A minibinder against an Enterococcus PhnB-like protein

The target was a PhnB-like domain-containing protein from Enterococcus, possibly just one domain of it.

Target sequence: MKQPVTFISVTEHAKKQMDFYVDVFPNTTIQSTTYYDEYPERVLNGQLDLNGTLLYFLEMGPENPVTLGWNLSLFVEMDTEEEFDRIFSALSAEGVVIMGPEAAGSFKKVTWLTDKFGVTWQFVFADK

The site comprised the target's strand residues Phe75, Val97, Ile98, Met99, Val110, Thr111, Trp112, Gln122 and Val124, together with Trp70 and the stretch from Glu102 to Phe107 in loops. The binder was a helical protein of 63 residues.

Starting sequence: MTRAERKAEAFQRAKDLGAKGNLEEALAILREILKAFAEEGNDDEKLYKKVIFYHQIYQILLQ

Computed backbone of the complex, before any changes:
């Protein structure tokens, strides 16, 4: 079996979404983007390397709206408090904070949020 | 106490135990709160999400 890749279907704006993640997350790059022939700005296949984890993107178009539920999320442990705060600030902007940031157990900060593109994240940070 | 108040009080006890490192006891309480939501209906979605998240966090810390 080859390594699975998470494939995210979105209604629109997948290129803006991928550009946003490149701007926010460390070691994150767009590896390829292909577009529909009939819709040259609509992403047919976008491939993002999110700090070593592959995420693929597909735009359905506004004629076929889709909604990603909060019940699927990406869990990320941050290496520093500064990184946690910066990424939290960027991803929570125009999004919905479900919980935190707050302490939980030995984690100094935990948070659960949905970003402005509808992707849900859980971030944690523990002091060394 | 109302059903909602009992769940909120239980959640606070679980958090206090988790802060002391008593993760297995905290998890047991969180499971009972989730069971109560299943039996009584989910009338507090904000608390329900918090309980789920703390359960996940304490499970990760036990590993």
């Amino acid at each position: 079996m080859k390594q699975p890749v998470t494939f995210i279907s979105v209604t629109e704006h997948a290129k803006k979404q991928m550009d946003f993640y490149v701007d926010v997350f460390p070691n994150t790059t767009i590896q390829s983007t292909t577009y529909y022939d009939e819709y040259p700005e609509r992403v047919l296949n976008g491939q993002l390397d999110l700090n070593g984890t592959l995420l693929y993107f597909l735009e359905m178009g506004p004629e076929n709206p889709v909604t990603l539920g909060w019940n699927l999320s990406l869990f990320v442990e941050m290496d520093t408090e500064e990184e946690f705060d910066r990424i939290f600030s960027a991803l929570s902007a125009e999004g919905v904070v479900i919980m935190g940031p707050e302490a939980a157990g030995s984690f100094k900060k935990v948070t659960w949020l949905t970003d402005k593109f509808g992707v849900t994240w859980q971030f944690v940070f523990a002091d060394k | 106490m109302t059903r909602a108040e009992r769940k909120a009080e239980a959640f606070q006890r679980a958090k206090d135990l988790g802060a002391k490192g008593n993760l297995e006891e905290a998890l047991a309480i969180l499971r009972e709160i989730l069971k109560a939501f299943a039996e009584e209906g989910n009338d507090d979605e904000k608390l329900y999400k918090k309980v789920i998240f703390y359960h996940q966090i304490y499970q990760i810390l036990l590993q």

All structures and binding effects here were model predictions, and experiments might show otherwise. Each design was made by mutating the best binder so far, the baseline, and compared with it.

The first design was p.Tyr54Glu/p.Leu61Ala, both in helix 3. The starting binder had no reliable placement on the target, so neither old residue had known partners. Predicted binding was weaker. The placement remained uncertain, leaving no contacts to explain the loss, and the baseline stayed.

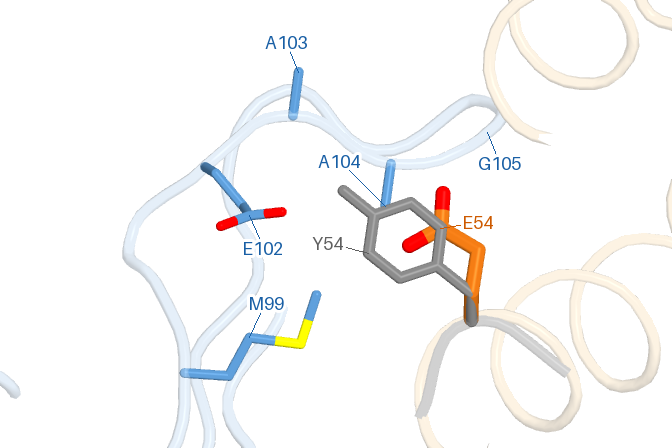
The p.Tyr54Glu mutation near target Met99 and Glu102 to Gly105, with the old side chain gray, the new one orange and target residues blue. Here and below, any dashes link polar atoms that lie close in one sampled model; the description keeps to bonds found in a majority of the models.

Next came p.Tyr48Phe/p.Lys50Gln, at two more helix 3 positions without defined contacts. The calculation favored this pair, and it became the baseline. The binder now took a definite position, with Gln50 against target Met99, although Phe48 had no consistent partner. Removing a charge beside the nonpolar methionine may have helped.

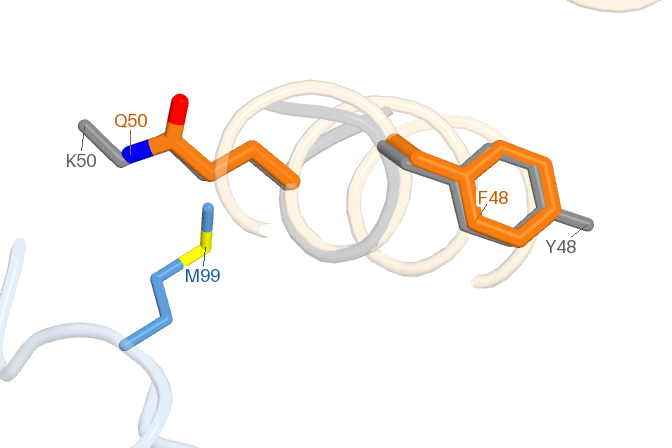
The p.Tyr48Phe/p.Lys50Gln mutations with target Met99.

In p.Ile57Tyr/p.Leu61Asn, the old isoleucine had rested on target Phe107 and Val110, and the leucine on Gly105 and Phe107. Predicted binding was much weaker, and the design was dropped. The binder no longer docked reliably, perhaps because a bulky ring and a polar amide fitted this greasy patch poorly.

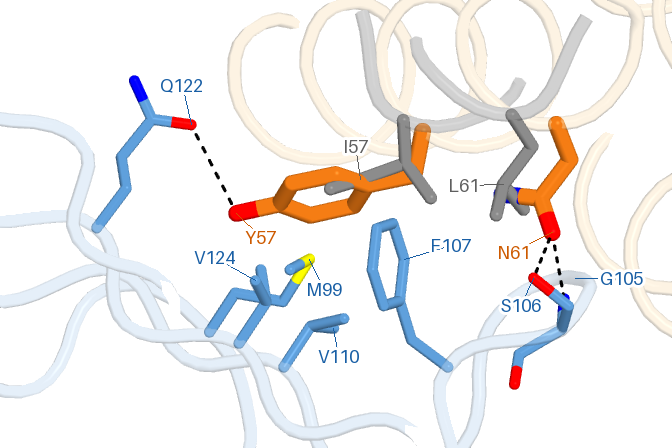
The p.Ile57Tyr/p.Leu61Asn mutations with target residues including Gly105, Phe107 and Val110.

With p.Gly18Leu/p.Lys49Arg, the changes fell on a helix 1 glycine that grazed target Gly105 and a helix 3 lysine lying against target Trp70, Ile98 and Trp112. The pair was strongly disfavored by the calculation. No dependable complex emerged. Arginine kept the charge, so crowding by either larger side chain was a plausible cause.

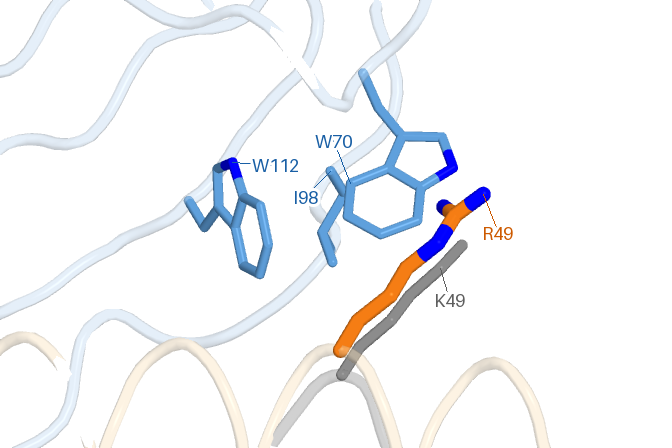
The p.Lys49Arg mutation with target Trp70, Ile98 and Trp112.

The design p.Phe53Leu/p.Leu61Arg replaced the helix 3 ring that sat among target Met99, Val110, Thr111, Trp112 and Gln122, along with the leucine on target Gly105 and Phe107. It was predicted to weaken binding greatly. The docking again became uncertain. Leucine may have underfilled the ring's space, while arginine brought charge to a nonpolar contact.

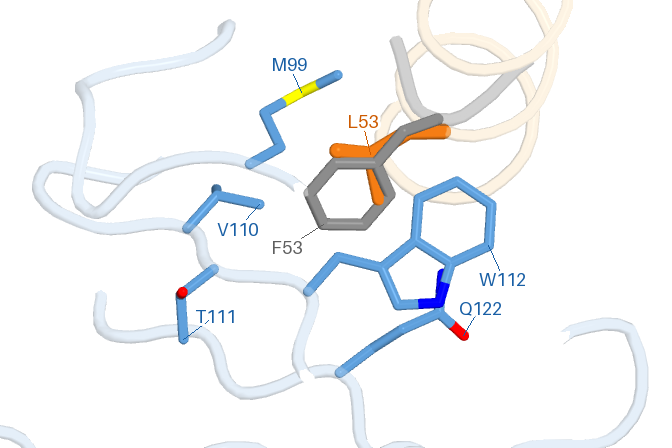
The p.Phe53Leu mutation with target Met99, Val110, Thr111, Trp112 and Gln122.

Then p.Phe53Tyr/p.Tyr58Thr added a hydroxyl to that same ring and shortened a tyrosine that only brushed target Ala104 and Gly105. This was predicted to be harmful. The binder had no settled position, possibly because a hydroxyl is costly to bury without a well-placed hydrogen-bond partner.

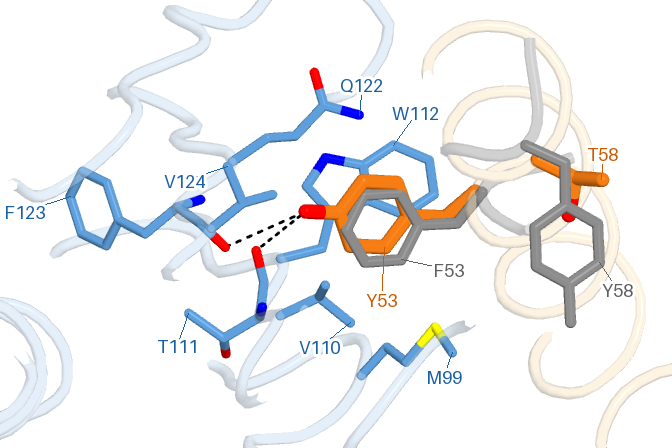
The p.Phe53Tyr/p.Tyr58Thr mutations with target residues including Met99, Trp112 and Gln122.

In p.Phe53Asn/p.Ile57Tyr, the old side chains had together covered the target from Met99 and Trp112 across to Phe107. Predicted binding was far weaker, so p.Tyr48Phe/p.Lys50Gln remained the baseline. The complex could not be placed with confidence, and disrupted hydrophobic packing was the likely reason.

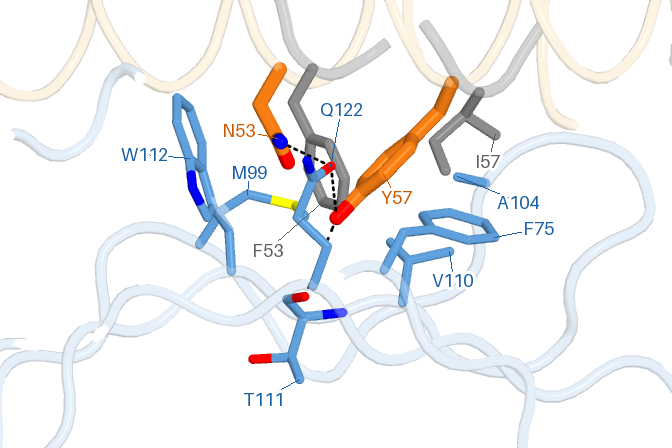
The p.Phe53Asn/p.Ile57Tyr mutations with target residues including Phe75, Met99, Val110 and Trp112.

The next pair was p.Ala19Leu/p.Tyr54Met. Ala19, in helix 1, had no lasting contact. Tyr54 lay against target Met99, Glu102 and Ala104, and hydrogen-bonded to Glu102 and the Ala103 backbone. The mutations were predicted to strengthen binding greatly, and both entered the baseline.

Leu19 reached target Ala103, while Met54 kept Met99 and Ala104 but gave up the hydrogen bonds. Elsewhere, binder Phe11 met target Met99, binder Lys15 formed a salt bridge with target Glu102, and binder Gln50 hydrogen-bonded to the target's Ile98 backbone. The slimmer methionine may have freed Glu102 and let helix 1 join the interface.

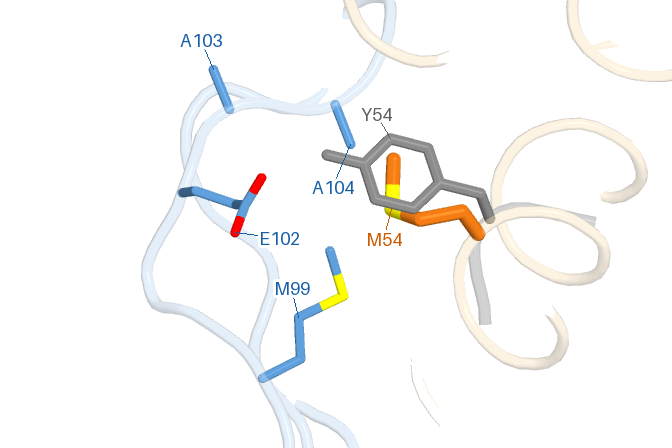
The p.Tyr54Met mutation with target Met99, Glu102, Ala103 and Ala104.

The design p.Lys15Arg/p.Tyr58Phe altered the lysine paired with target Glu102 and the tyrosine skimming target Ala104 and Gly105. The calculation disfavored it. Arg15 kept the salt bridge and Phe58 settled on target Ala104, so the contacts did not explain the loss.

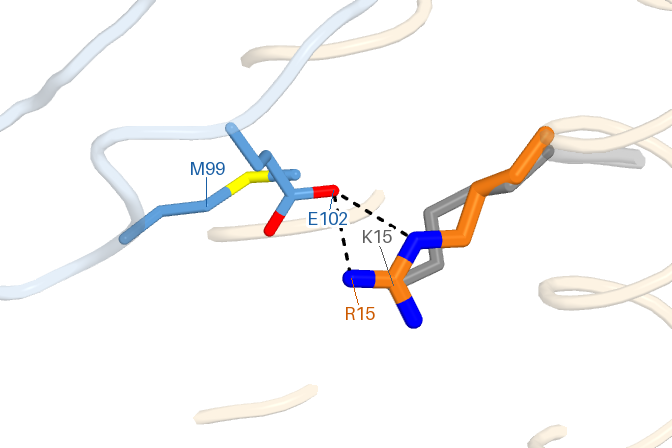
The p.Lys15Arg mutation with target Met99 and Glu102.

Near the end of helix 3, p.Ile60Leu/p.Leu61Phe changed the residues lying on target Phe75 and Phe107, and on Gly105 and Phe107, respectively. Predicted binding was much weaker. Phe61 added target Ser106 to its contacts, but Leu60 held only Phe75. Shape probably mattered here, since both replacements were still hydrophobic.

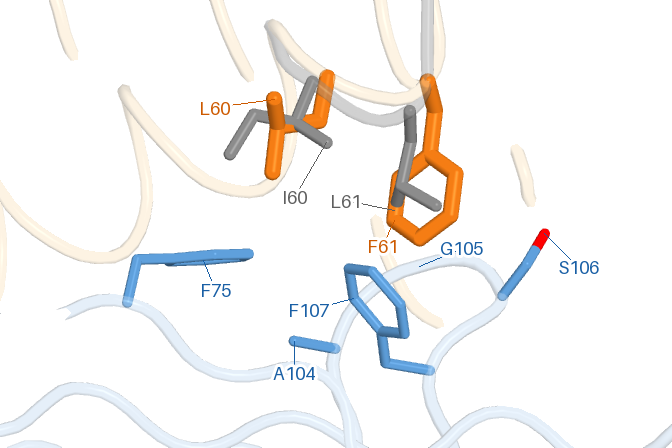
The p.Ile60Leu/p.Leu61Phe mutations with target Phe75 and Ala104 to Phe107.

In p.Thr2Ser/p.Gln59Gly, neither the N-terminal loop threonine nor the helix 3 glutamine had a regular target partner. The pair was predicted to be helpful and was carried forward. The new residues made no steady contact either, but binder Leu19 gained target Ala104 and binder Ile52 gained target Trp70. A small shift in seating was possible, though the contacts did not show how it arose.

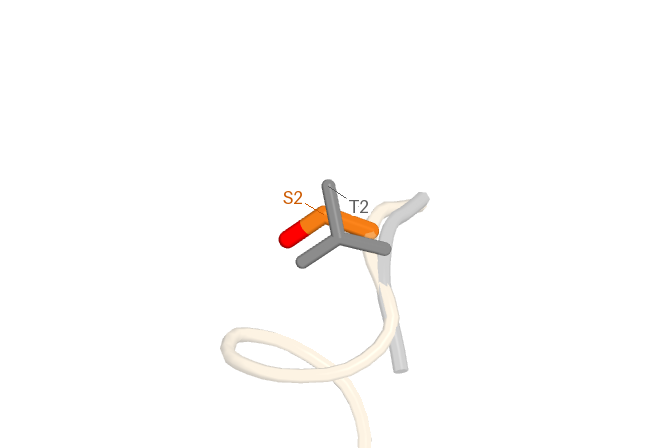
The p.Thr2Ser mutation, with no target residue close enough to be drawn.

With p.Phe53Val/p.Tyr58Ile, the ring spanning target Met99, Val110 to Trp112 and Gln122 was replaced, as was the tyrosine just touching target Gly105. Binding was predicted to weaken sharply. Val53 reached only target Met99 and Trp112, Ile58 had no stable partner, and binder Phe11 left Met99. Valine was probably too small for the space.

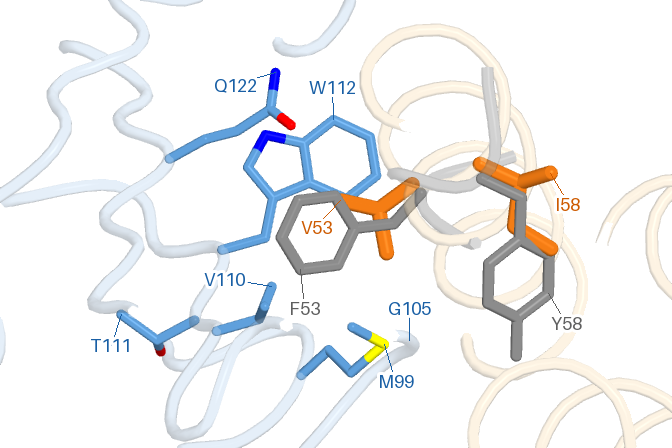
The p.Phe53Val/p.Tyr58Ile mutations with target residues including Met99, Gly105 and Trp112.

Next, p.Gln56Arg/p.Leu61Ala exchanged a helix 3 glutamine hydrogen-bonded to target Gln122 and the leucine on target Gly105 and Phe107. The calculation strongly disfavored this design. Arg56 bonded to target Gln122, Ser73 and the Asn71 backbone, but Ala61 merely grazed target Ser106, and binder Leu19 lost target Ala104. The added hydrogen bonds apparently could not repay the lost packing.

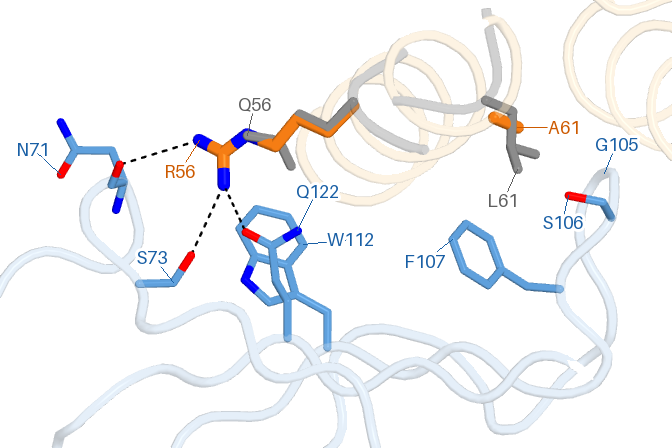
The p.Gln56Arg/p.Leu61Ala mutations with target residues including Asn71, Ser73, Phe107 and Gln122.

In p.Lys15Ile/p.Ile52Thr, the lysine had bridged to target Glu102 and the isoleucine had leaned on target Trp70. The change was predicted to be very harmful. Ile15 made only glancing contact with target Met99 and Glu102, and Thr52 lay on target Trp112 instead. Binder Leu19 and Met54 lost target Ala104, and binder Lys49 lost Trp112. Removing the salt bridge may have loosened the wider interface.

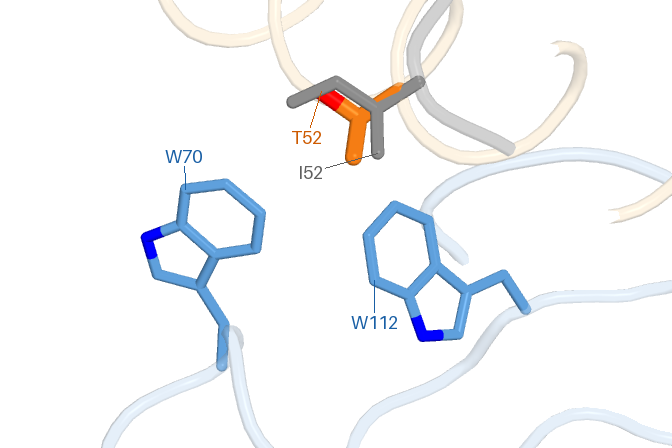
The p.Ile52Thr mutation with target Trp70 and Trp112.

The design p.Lys15Leu/p.Leu61Gln replaced the partner of target Glu102 and the leucine against target Gly105 and Phe107. Predicted binding fell steeply. Leu15 lay on target Met99 with no salt bridge. Gln61 packed along target Gly105 to Phe107 and hydrogen-bonded to the Ala104 and Ser106 backbones, yet binder Leu19 lost Ala104 and binder Ile60 lost Phe107. The new bonds seemingly did not offset the missing charge pair and packing.

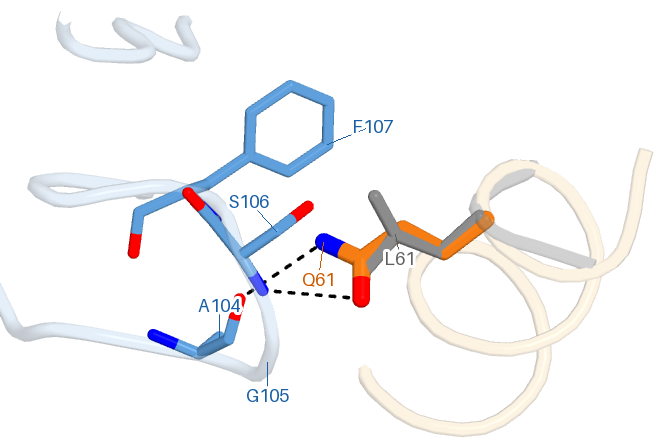
The p.Leu61Gln mutation with target Ala104, Gly105, Ser106 and Phe107.

Then p.Gln50Lys/p.Met54Tyr restored two starting residues. Gln50 had bonded to the target's Ile98 backbone and touched Met99, while Met54 had covered target Met99 and Ala104. The calculation went heavily against the reversal. Lys50 kept Met99 but not the hydrogen bond, and Tyr54 again bonded to target Glu102. In helix 1, Lys15 lost its salt bridge, Phe11 lost target Met99 and Leu19 lost target Ala104. This supported the idea that tyrosine competed with the lysine for Glu102.

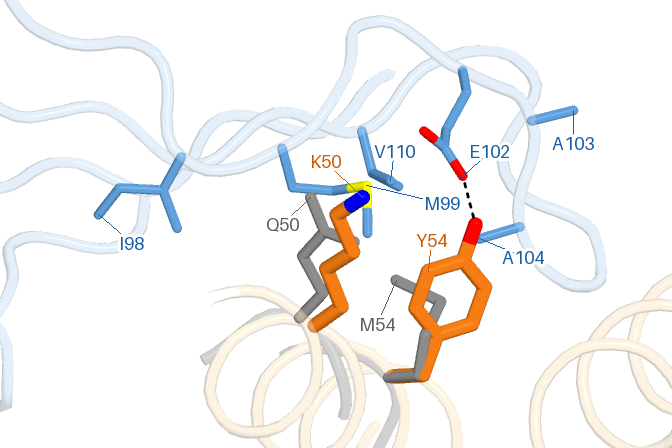
The p.Gln50Lys/p.Met54Tyr mutations with target residues including Ile98, Met99, Glu102 and Ala104.

In p.Leu19Lys/p.Phe53Asn, the leucine had covered target Ala103 and Ala104, and the ring had sat among target Met99, Trp112 and their neighbors. Predicted binding was far weaker. Lys19 found no steady partner. Asn53 kept Met99 and Trp112 and hydrogen-bonded to target Gln122, but lost Val110 and Thr111. Binder Phe11 left Met99, and binder Ile52 gained Trp112 as Lys49 lost it. Polar side chains likely suited both nonpolar surfaces poorly.

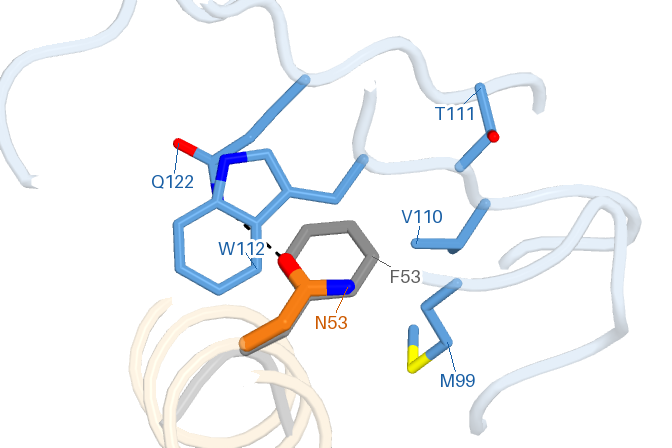
The p.Phe53Asn mutation with target Met99, Val110, Thr111, Trp112 and Gln122.

The pair p.Lys46Asp/p.Gln63Arg changed a helix 3 lysine that brushed target Val97 and Ile98, and the C-terminal glutamine, which had no regular partner. It was predicted to be harmless, with about the same binding, and the baseline stood. Neither new residue held the target, though binder Ile52 picked up target Trp112. These positions were probably too peripheral for charge to matter much.

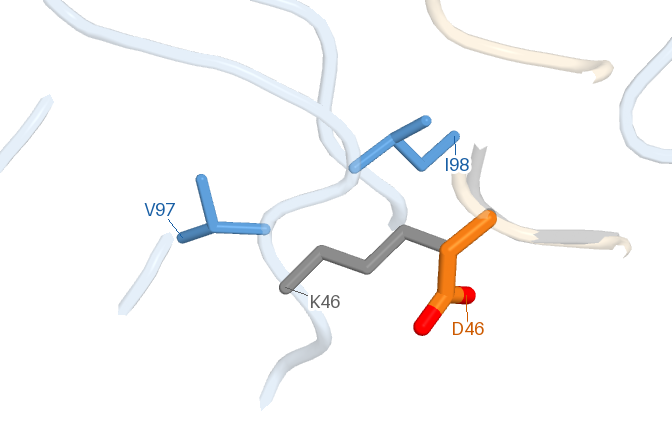
The p.Lys46Asp mutation with target Val97 and Ile98.

With p.Leu19Phe/p.Phe53Ile, a ring replaced the leucine on target Ala103 and Ala104, and isoleucine replaced the ring beside target Met99, Val110 and Trp112. The pair was predicted to weaken binding greatly. Phe19 only skimmed Ala103, while Ile53 retained target Met99, Trp112 and Gln122 without reaching Val110 or Thr111. Binder Phe11 lost Met99 and binder Ile60 lost target Phe107. Hydrophobicity without the matching shape was apparently insufficient.

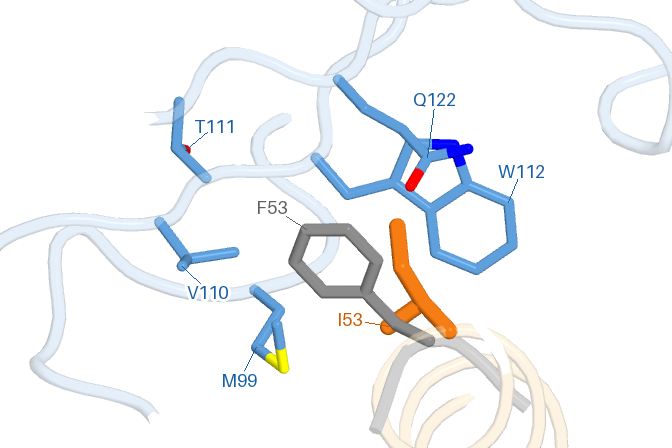
The p.Leu19Phe/p.Phe53Ile design at position 53, with target Met99, Val110, Thr111, Trp112 and Gln122.

The best design overall was therefore p.Thr2Ser/p.Ala19Leu/p.Tyr48Phe/p.Lys50Gln/p.Tyr54Met/p.Gln59Gly. Its predicted binding was far stronger than the starting binder's, and its interface was modelled with confidence.

Final sequence: MSRAERKAEAFQRAKDLGLKGNLEEALAILREILKAFAEEGNDDEKLFKQVIFMHQIYGILLQ

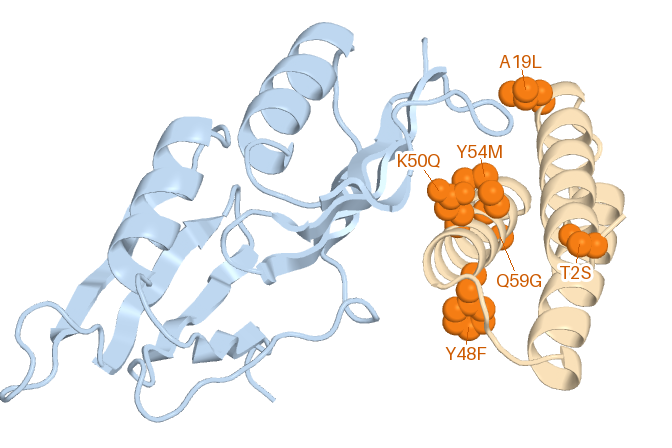
The whole final complex, with the target pale blue, the binder pale orange and side chains that differ from the start as orange spheres.

Because mutations always came in pairs, preferences at single positions remained inferences. Along helix 3, the predictions favored Phe53 among target Met99, Val110 and Trp112, with aliphatic Ile57, Ile60 and Leu61 around target Phe107. Binder Phe48, Lys49 and Ile52 covered target Trp70, and flexible, nonpolar Met54 lay on target Met99 and Ala104. The neutral amides of binder Gln50 and Gln56 supplied hydrogen bonds to the target's Ile98 backbone and Gln122. From helix 1, the predictions favored Phe11 on target Met99, positively charged Lys15 facing target Glu102, and medium-sized, nonpolar Leu19 over target Ala103 and Ala104.

The calculation disfavored every design that replaced binder Phe53, Leu61 or Lys15, even conservatively. It also argued against tyrosine at binder positions 54 and 57, and against trading close nonpolar packing for extra hydrogen bonds.